# Minibinder edits against a PhnB-like domain-containing protein

The target was a PhnB-like domain-containing protein from Bacteroidales.

Target sequence: MKLKVHLVYPGTCEEAFNLYKEALNGEIVFTFRKKEDKTFQSAETDKEKISHMVLNTQHFELAGEDANSGEIVKNGNNNKLVLSFYNPDDLHRVFNLLSKDGTIVSPLEKTFFTEAIGEIIDKYGIYWIIMMSDDNYSA

Starting binder: SKKIIKKLIKLTKKEIKGHKDEVKELAELAKDAPKSVQQKMKNAAEDNIDQVVTLSWLLRALKEELAK

Here is the predicted structure of the unmutated complex.
């Protein structure tokens, strides 16, 4: 059994994944466009949109796709992706990159369980928690 | 040795390309396949994508080793 993160975008999947590639030091290892997906007849305006895209990082993979034309992508507040860091310079770099043109929900602050934690919604509507790892609470 | 690492990089890139080509071929043929076979073809395409991911991690590690 595997758990995978699969993200859906309203036509911005490739832009979002290029941001994550930079922020997470990743590589886009697979790209499948709607024009290549012969199981569906895609609209002309959707041809270059993403049917399936995979980003590898050193530690995990992310997958994503673009919704079809006419489908509504609705961002919720009840799912958050958590990134834990051992290096504070990496934490600050990633926080700044992912928050650019997005919303800082909670700025980076020290709490009783971590030296830094913050919450952002990125430009593409993905909700992130960015925090320092602490051996006592990282399990 | 660096010669062995370079050979493994070349082999790994070839295998990645083979799996990517298989996904495209399965997607091309699936449009005309019976519905029960389409699900098995989708599962095979997903297995090929999983191999691309795994081999891409191997390729990254090999490139890092070569750079030492």
């Amino acid at each position: 059994m595997k758990l995978k993160v699969h993200l859906v975008y309203p036509g911005t999947c490739e832009e979002a994944f290029n941001l994550y590639k930079e922020a997470l030091n990743g590589e886009i290892v697979f790209t499948f466009r709607k024009k290549e997906d012969k199981t569906f007849q895609s609209a002309e305006t959707d041809k270059e949109k993403i049917s399936h895209m995979v980003l590898n990082t050193q530690h995990f993979e992310l997958a994503g796709e673009d919704a079809n034309s006419g489908e509504i992508v609705k961002n919720g507040n009840n799912n958050k992706l958590v990134l834990s860091f051992y290096n504070p310079d990496d934490l600050h770099r990633v926080f700044n990159l992912l928050s650019k043109d997005g919303t800082i929900v909670s700025p980076l602050e020290k709490t009783f369980f971590t030296e830094a934690i913050g919450e952002i919604i990125d430009k593409y509507g993905i909700y992130w928690i960015i925090m320092m790892s602490d051996d006592n609470y990282s399990a | 040795s660096k010669k062995i690492i370079k050979k493994l990089i070349k082999l790994t890139k070839k295998e990645i390309k083979g799996h990517k080509d298989e996904v495209k071929e399965l997607a091309e043929l699936a449009k005309d396949a019976p519905k029960s076979v389409q699900q098995k073809m989708k599962n095979a395409a997903e297995d090929n994508i999983d191999q691309v991911v795994t081999l891409s991690w191997l390729l990254r590690a090999l490139k890092e080793e070569l750079a030492k």

All structures and binding effects were computed with a model, not measured.

## V23->I and D50->S

The V23->I, D50->S mutant was predicted to bind far worse than the starting design and could not be placed reliably. In helix 1, V23 had rested against target F30; in helix 2, D50 had formed a salt bridge with target K4. Lost charge pairing or crowding by isoleucine could have been responsible.

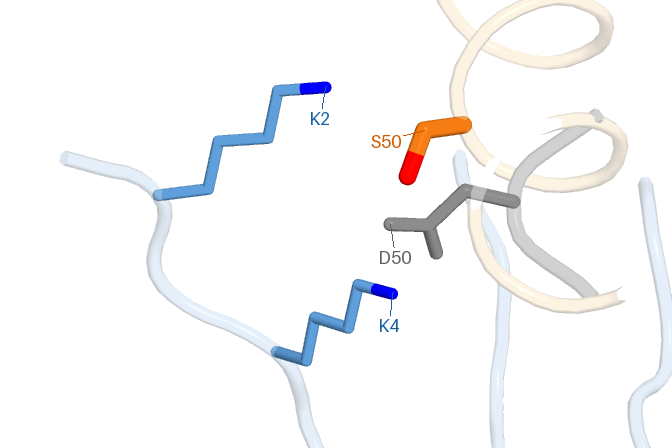
D50->S beside target K2 and K4, with the old side chain gray, the new one orange and target residues blue. The close-ups each come from a single predicted structure, whose polar contacts are dashed; some don't hold up in repeat predictions, and the text doesn't count them.

## K20->V and S56->A

Combining K20->V with S56->A gave worse predicted binding, and the binder's position became uncertain. K20, in helix 1, had hydrogen-bonded to the backbone of target V29, which valine's side chain cannot do. S56, in helix 2, had touched the same residue. Either edit may have loosened the hold on this strand.

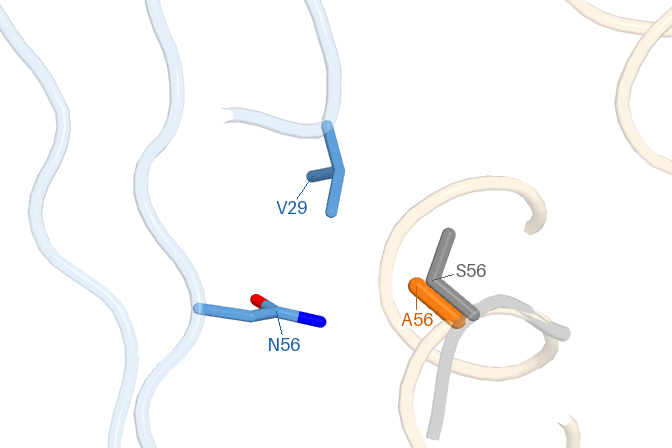
S56->A near target V29 and N56.

## E28->F and S56->D

With E28->F and S56->D, the binder was predicted to bind worse. Position 28 only grazed target K38 either way. D56 kept the contact with target V29 and added a hydrogen bond to target N56. Elsewhere, binder K24 reached target F32 and binder D50 paired with target K2, but binder I49 and R60 lost target H52 and Q58, respectively. Those losses may have outweighed the gains.

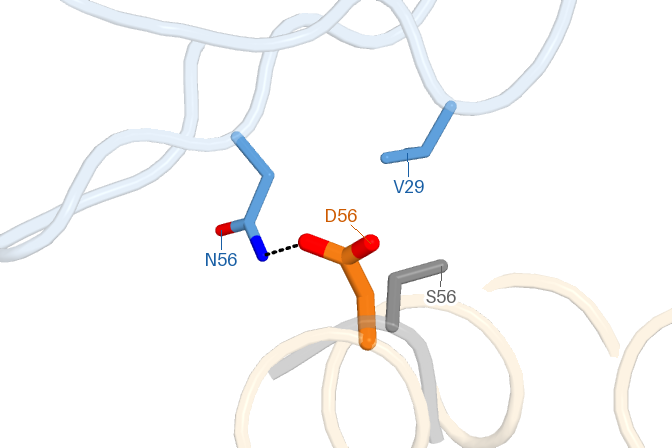
S56->D near target V29 and N56.

## E28->Y

E28->Y left predicted binding about the same, so the starting design remained the current lead. Like glutamate, tyrosine only brushed target K38, suggesting that this helix 1 position offered a ring little to grip.

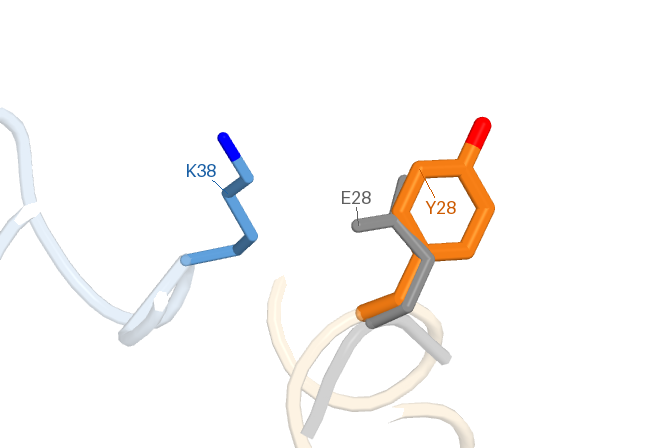
E28->Y beside target K38.

## A27->I and W57->K

The mutant carrying A27->I and W57->K was predicted to bind about as well as the current lead and was not kept. In helix 1, isoleucine extended alanine's contact with target F32 to target D37. In helix 2, W57 had lain against target N56 and F60 and hydrogen-bonded to the target T57 backbone. Lysine retained only N56 but formed a salt bridge with target E61, while binder R60 lost target Q58. Gains and losses may have cancelled.

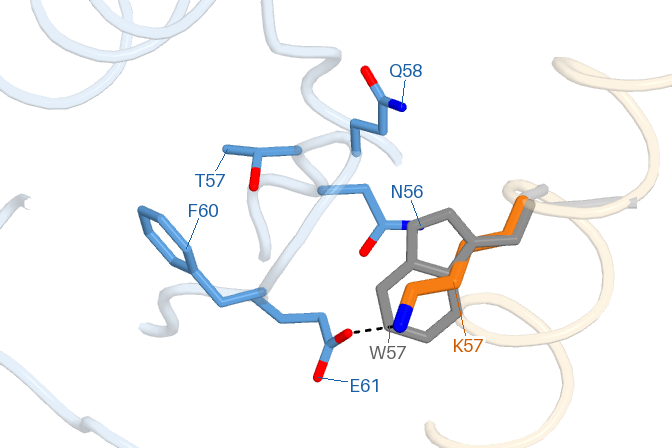
W57->K among target N56, T57, F60 and E61.

## K31->Y and V52->F

Predicted binding was far worse after K31->Y and V52->F, and no dependable complex emerged. K31, in helix 1, had leaned on target K38, while V52, in helix 2, had skimmed target V29. Either bulky ring might have disturbed the fit.

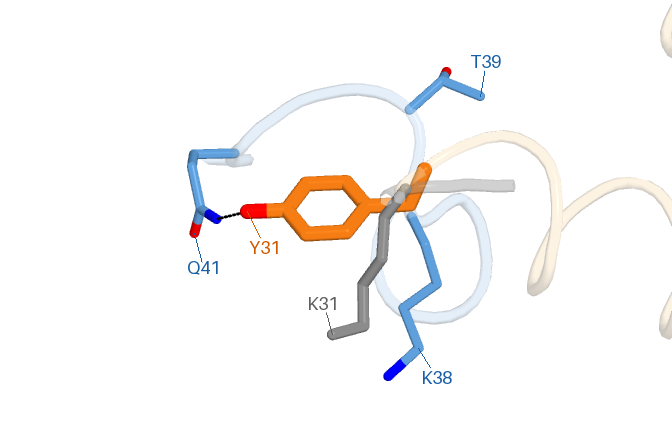
K31->Y near target K38, T39 and Q41.

## I49->Y and R60->Q

I49->Y with R60->Q, both in helix 2, was predicted to bind far worse, with no trustworthy placement. I49 had nestled against target F30 and H52, where tyrosine may have been too large. R60 had touched target Q58 and hydrogen-bonded to the target N25 backbone, possibly beyond glutamine's reach.

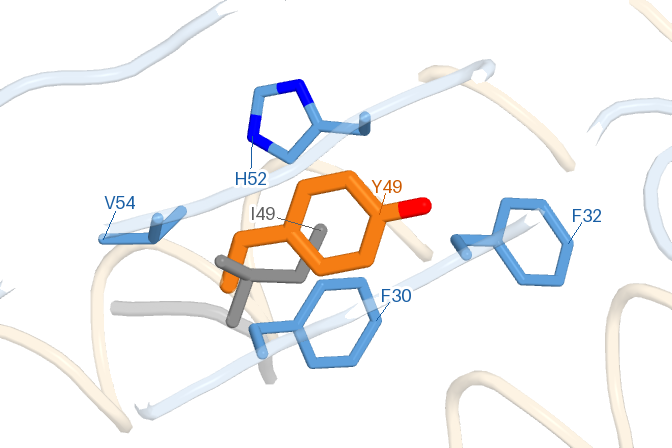
I49->Y among target F30, F32, H52 and V54.

## W57->R

W57->R made little difference to predicted binding and was set aside. Arginine preserved tryptophan's contacts, added hydrogen bonds to the backbone of target Q58 and F60, and formed a salt bridge with target E61. Binder R60, however, lost target N25 and Q58, perhaps offsetting the benefit.

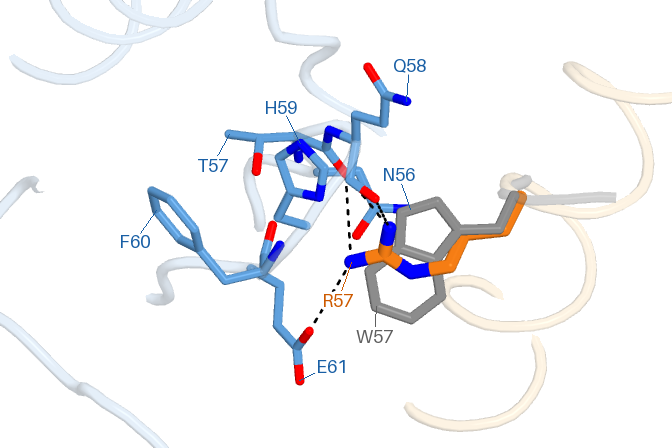
W57->R beside target N56, T57, Q58, F60 and E61.

## A27->N

The A27->N mutant was predicted to bind better and became the current lead. Asparagine kept alanine's contact with target F32 and added hydrogen bonds to target D37 and the target K38 backbone. Its short amide apparently suited the polar groups of this loop.

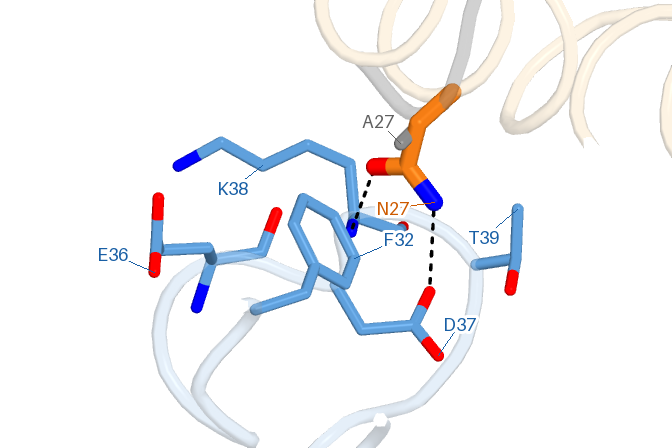
A27->N beside target F32, D37 and K38.

## N27->P

N27->P was predicted to bind far worse than the current lead. Proline gave up asparagine's hydrogen bonds and its contact with target F32, merely grazing target T39, and may also have distorted helix 1. Binder K31 lost target K38, and new contacts from binder K24 to target F32 and E36 did not compensate.

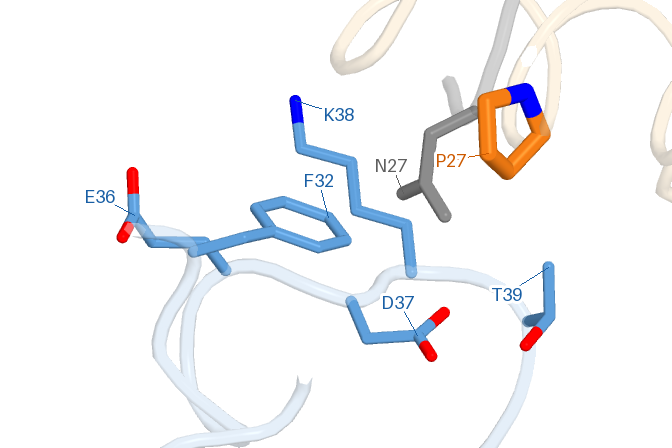
N27->P near target F32, D37, K38 and T39.

## I4->E and W57->N

Together, I4->E and W57->N improved predicted binding, and both were carried forward. Position 4, in helix 1, had no lasting target contact before or after. N57 traded tryptophan's broad contacts with target N56, T57, F60 and E61 for a hydrogen bond to target N56, while binder V53 lost its backbone hydrogen bond to that residue. The contacts did not explain the gain, and neither edit was tested alone.

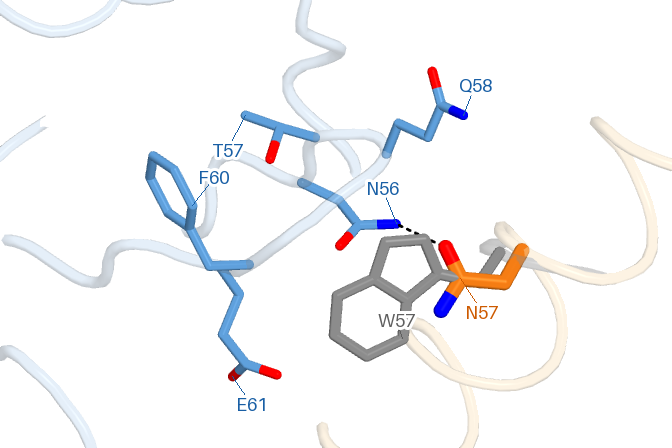
W57->N near target N56, T57, F60 and E61.

## K20->W and Q38->S

The K20->W, Q38->S mutant was predicted to bind far worse. Tryptophan kept lysine's contact with target F30 and reached target T31, but lacked the hydrogen bond to the target V29 backbone. In helix 2, serine lost glutamine's faint touch on target T39. As with K20->V, the missing hydrogen bond was a plausible cause.

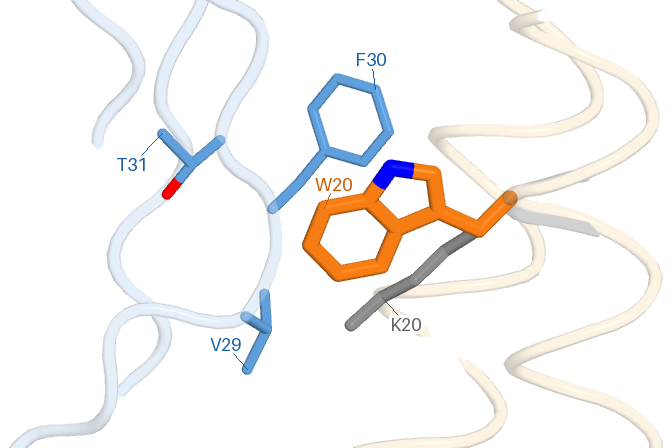
K20->W beside target V29, F30 and T31.

## L11->E and E46->M

Adding L11->E and E46->M gave a mutant that was predicted to bind better and took over as the current lead. Position 11, in helix 1, made no steady target contact either way. E46, in helix 2, had made none either, but methionine settled against target H52. Its flexible, nonpolar chain may have extended the patch around binder I49, though L11->E could also have contributed.

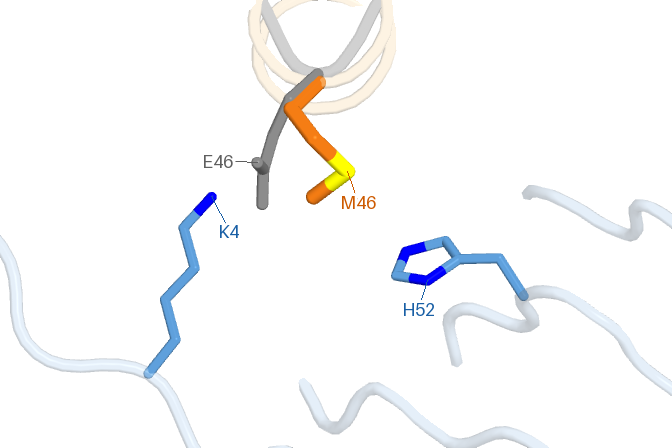
E46->M near target K4 and H52.

## N27->I and V53->T

N27->I paired with V53->T was predicted to bind far worse. Isoleucine still touched target F32, D37 and K38 but could not supply asparagine's hydrogen bonds, a likely cost. In helix 2, threonine stayed against target E61 as valine had, though its added polarity may also have mattered. Binder K42 gained a hydrogen bond to target T39, which was not enough.

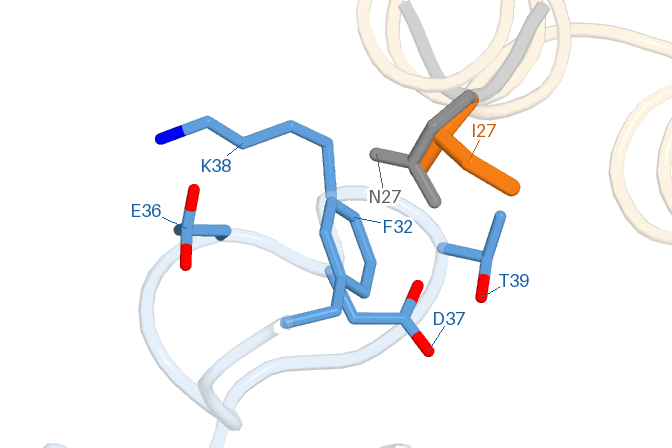
N27->I beside target F32, D37 and K38.

## K31->L and R60->T

For K31->L with R60->T, the prediction was worse binding. Leucine only brushed target K38 and T39, whereas lysine had lain against K38. Threonine kept arginine's contact with target Q58. The looser loop contact might explain the decline, although the edits were not separated.

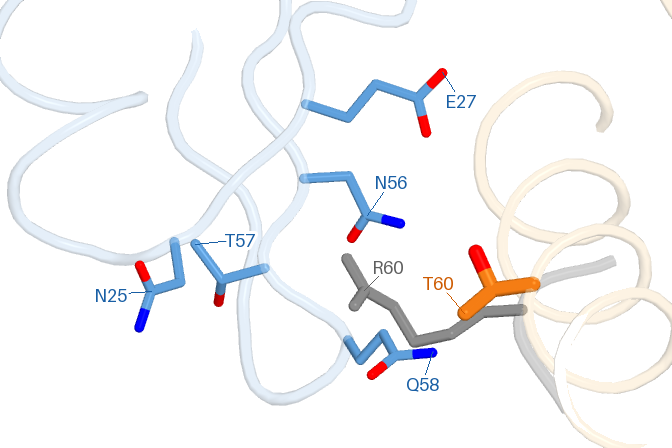
R60->T near target N25, T57 and Q58.

## N27->R and V52->L

The binder with N27->R and V52->L was predicted to bind far worse. Arginine kept target F32 and formed a salt bridge with target D37, but lost the hydrogen bond to the target K38 backbone. Position 52 moved from target V29 to F30, and binder K20 lost its backbone bond partner, target V29. Binder K24, E28 and S56 gained contacts with target E36, K38 and N56, respectively, suggesting that the larger side chains had shifted the binder unfavorably.

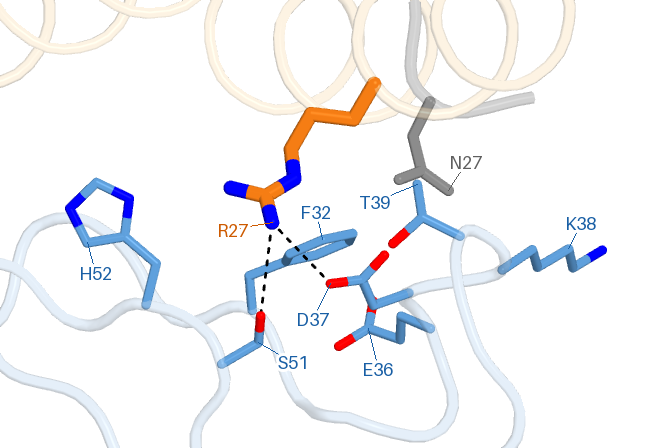
N27->R near target F32, D37 and K38.

## The final design

The best design carried I4->E, L11->E, A27->N, E46->M and W57->N. It was predicted to bind far better than the starting design, with a confidently modelled interface.

Final binder: SKKEIKKLIKETKKEIKGHKDEVKELNELAKDAPKSVQQKMKNAAMDNIDQVVTLSNLLRALKEELAK

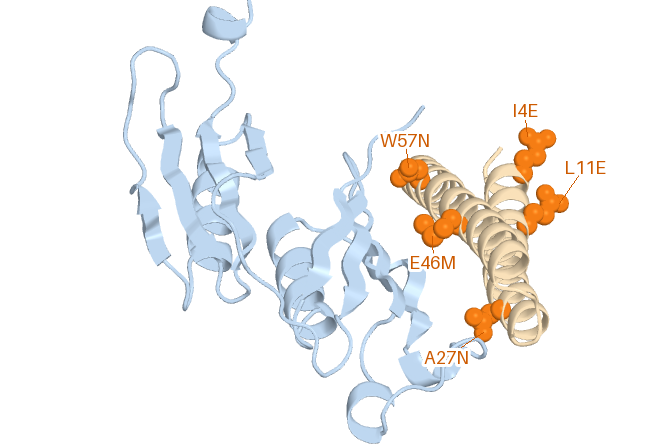
The final complex, with the target pale blue, the binder pale orange and side chains that differ from the start as orange spheres.

## What the target wants from a binder

The predictions favored a short amide at binder position 27, hydrogen-bonding to the target D37–K38 loop; this was the only gain traced to a single edit. They also favored keeping binder K20 for the target V29 backbone, K31 against target K38, D50 paired with target K4, and R60 against target Q58, although that evidence came from paired edits.

Nonpolar side chains of modest size carried the packing: binder V23, M46, I49 and V52 over target V29, F30 and H52, with binder V53 against target E61. Binder position 57 did not need an aromatic ring, as arginine was tolerated and asparagine accompanied a gain.

The predictions argued against proline at binder position 27 and, less directly, against isoleucine or arginine in place of its asparagine. Mutants with aromatic rings at binder positions 20, 31, 49 or 52 also fared poorly, always alongside another edit. Extra contacts were not enough on their own, especially when existing ones were lost.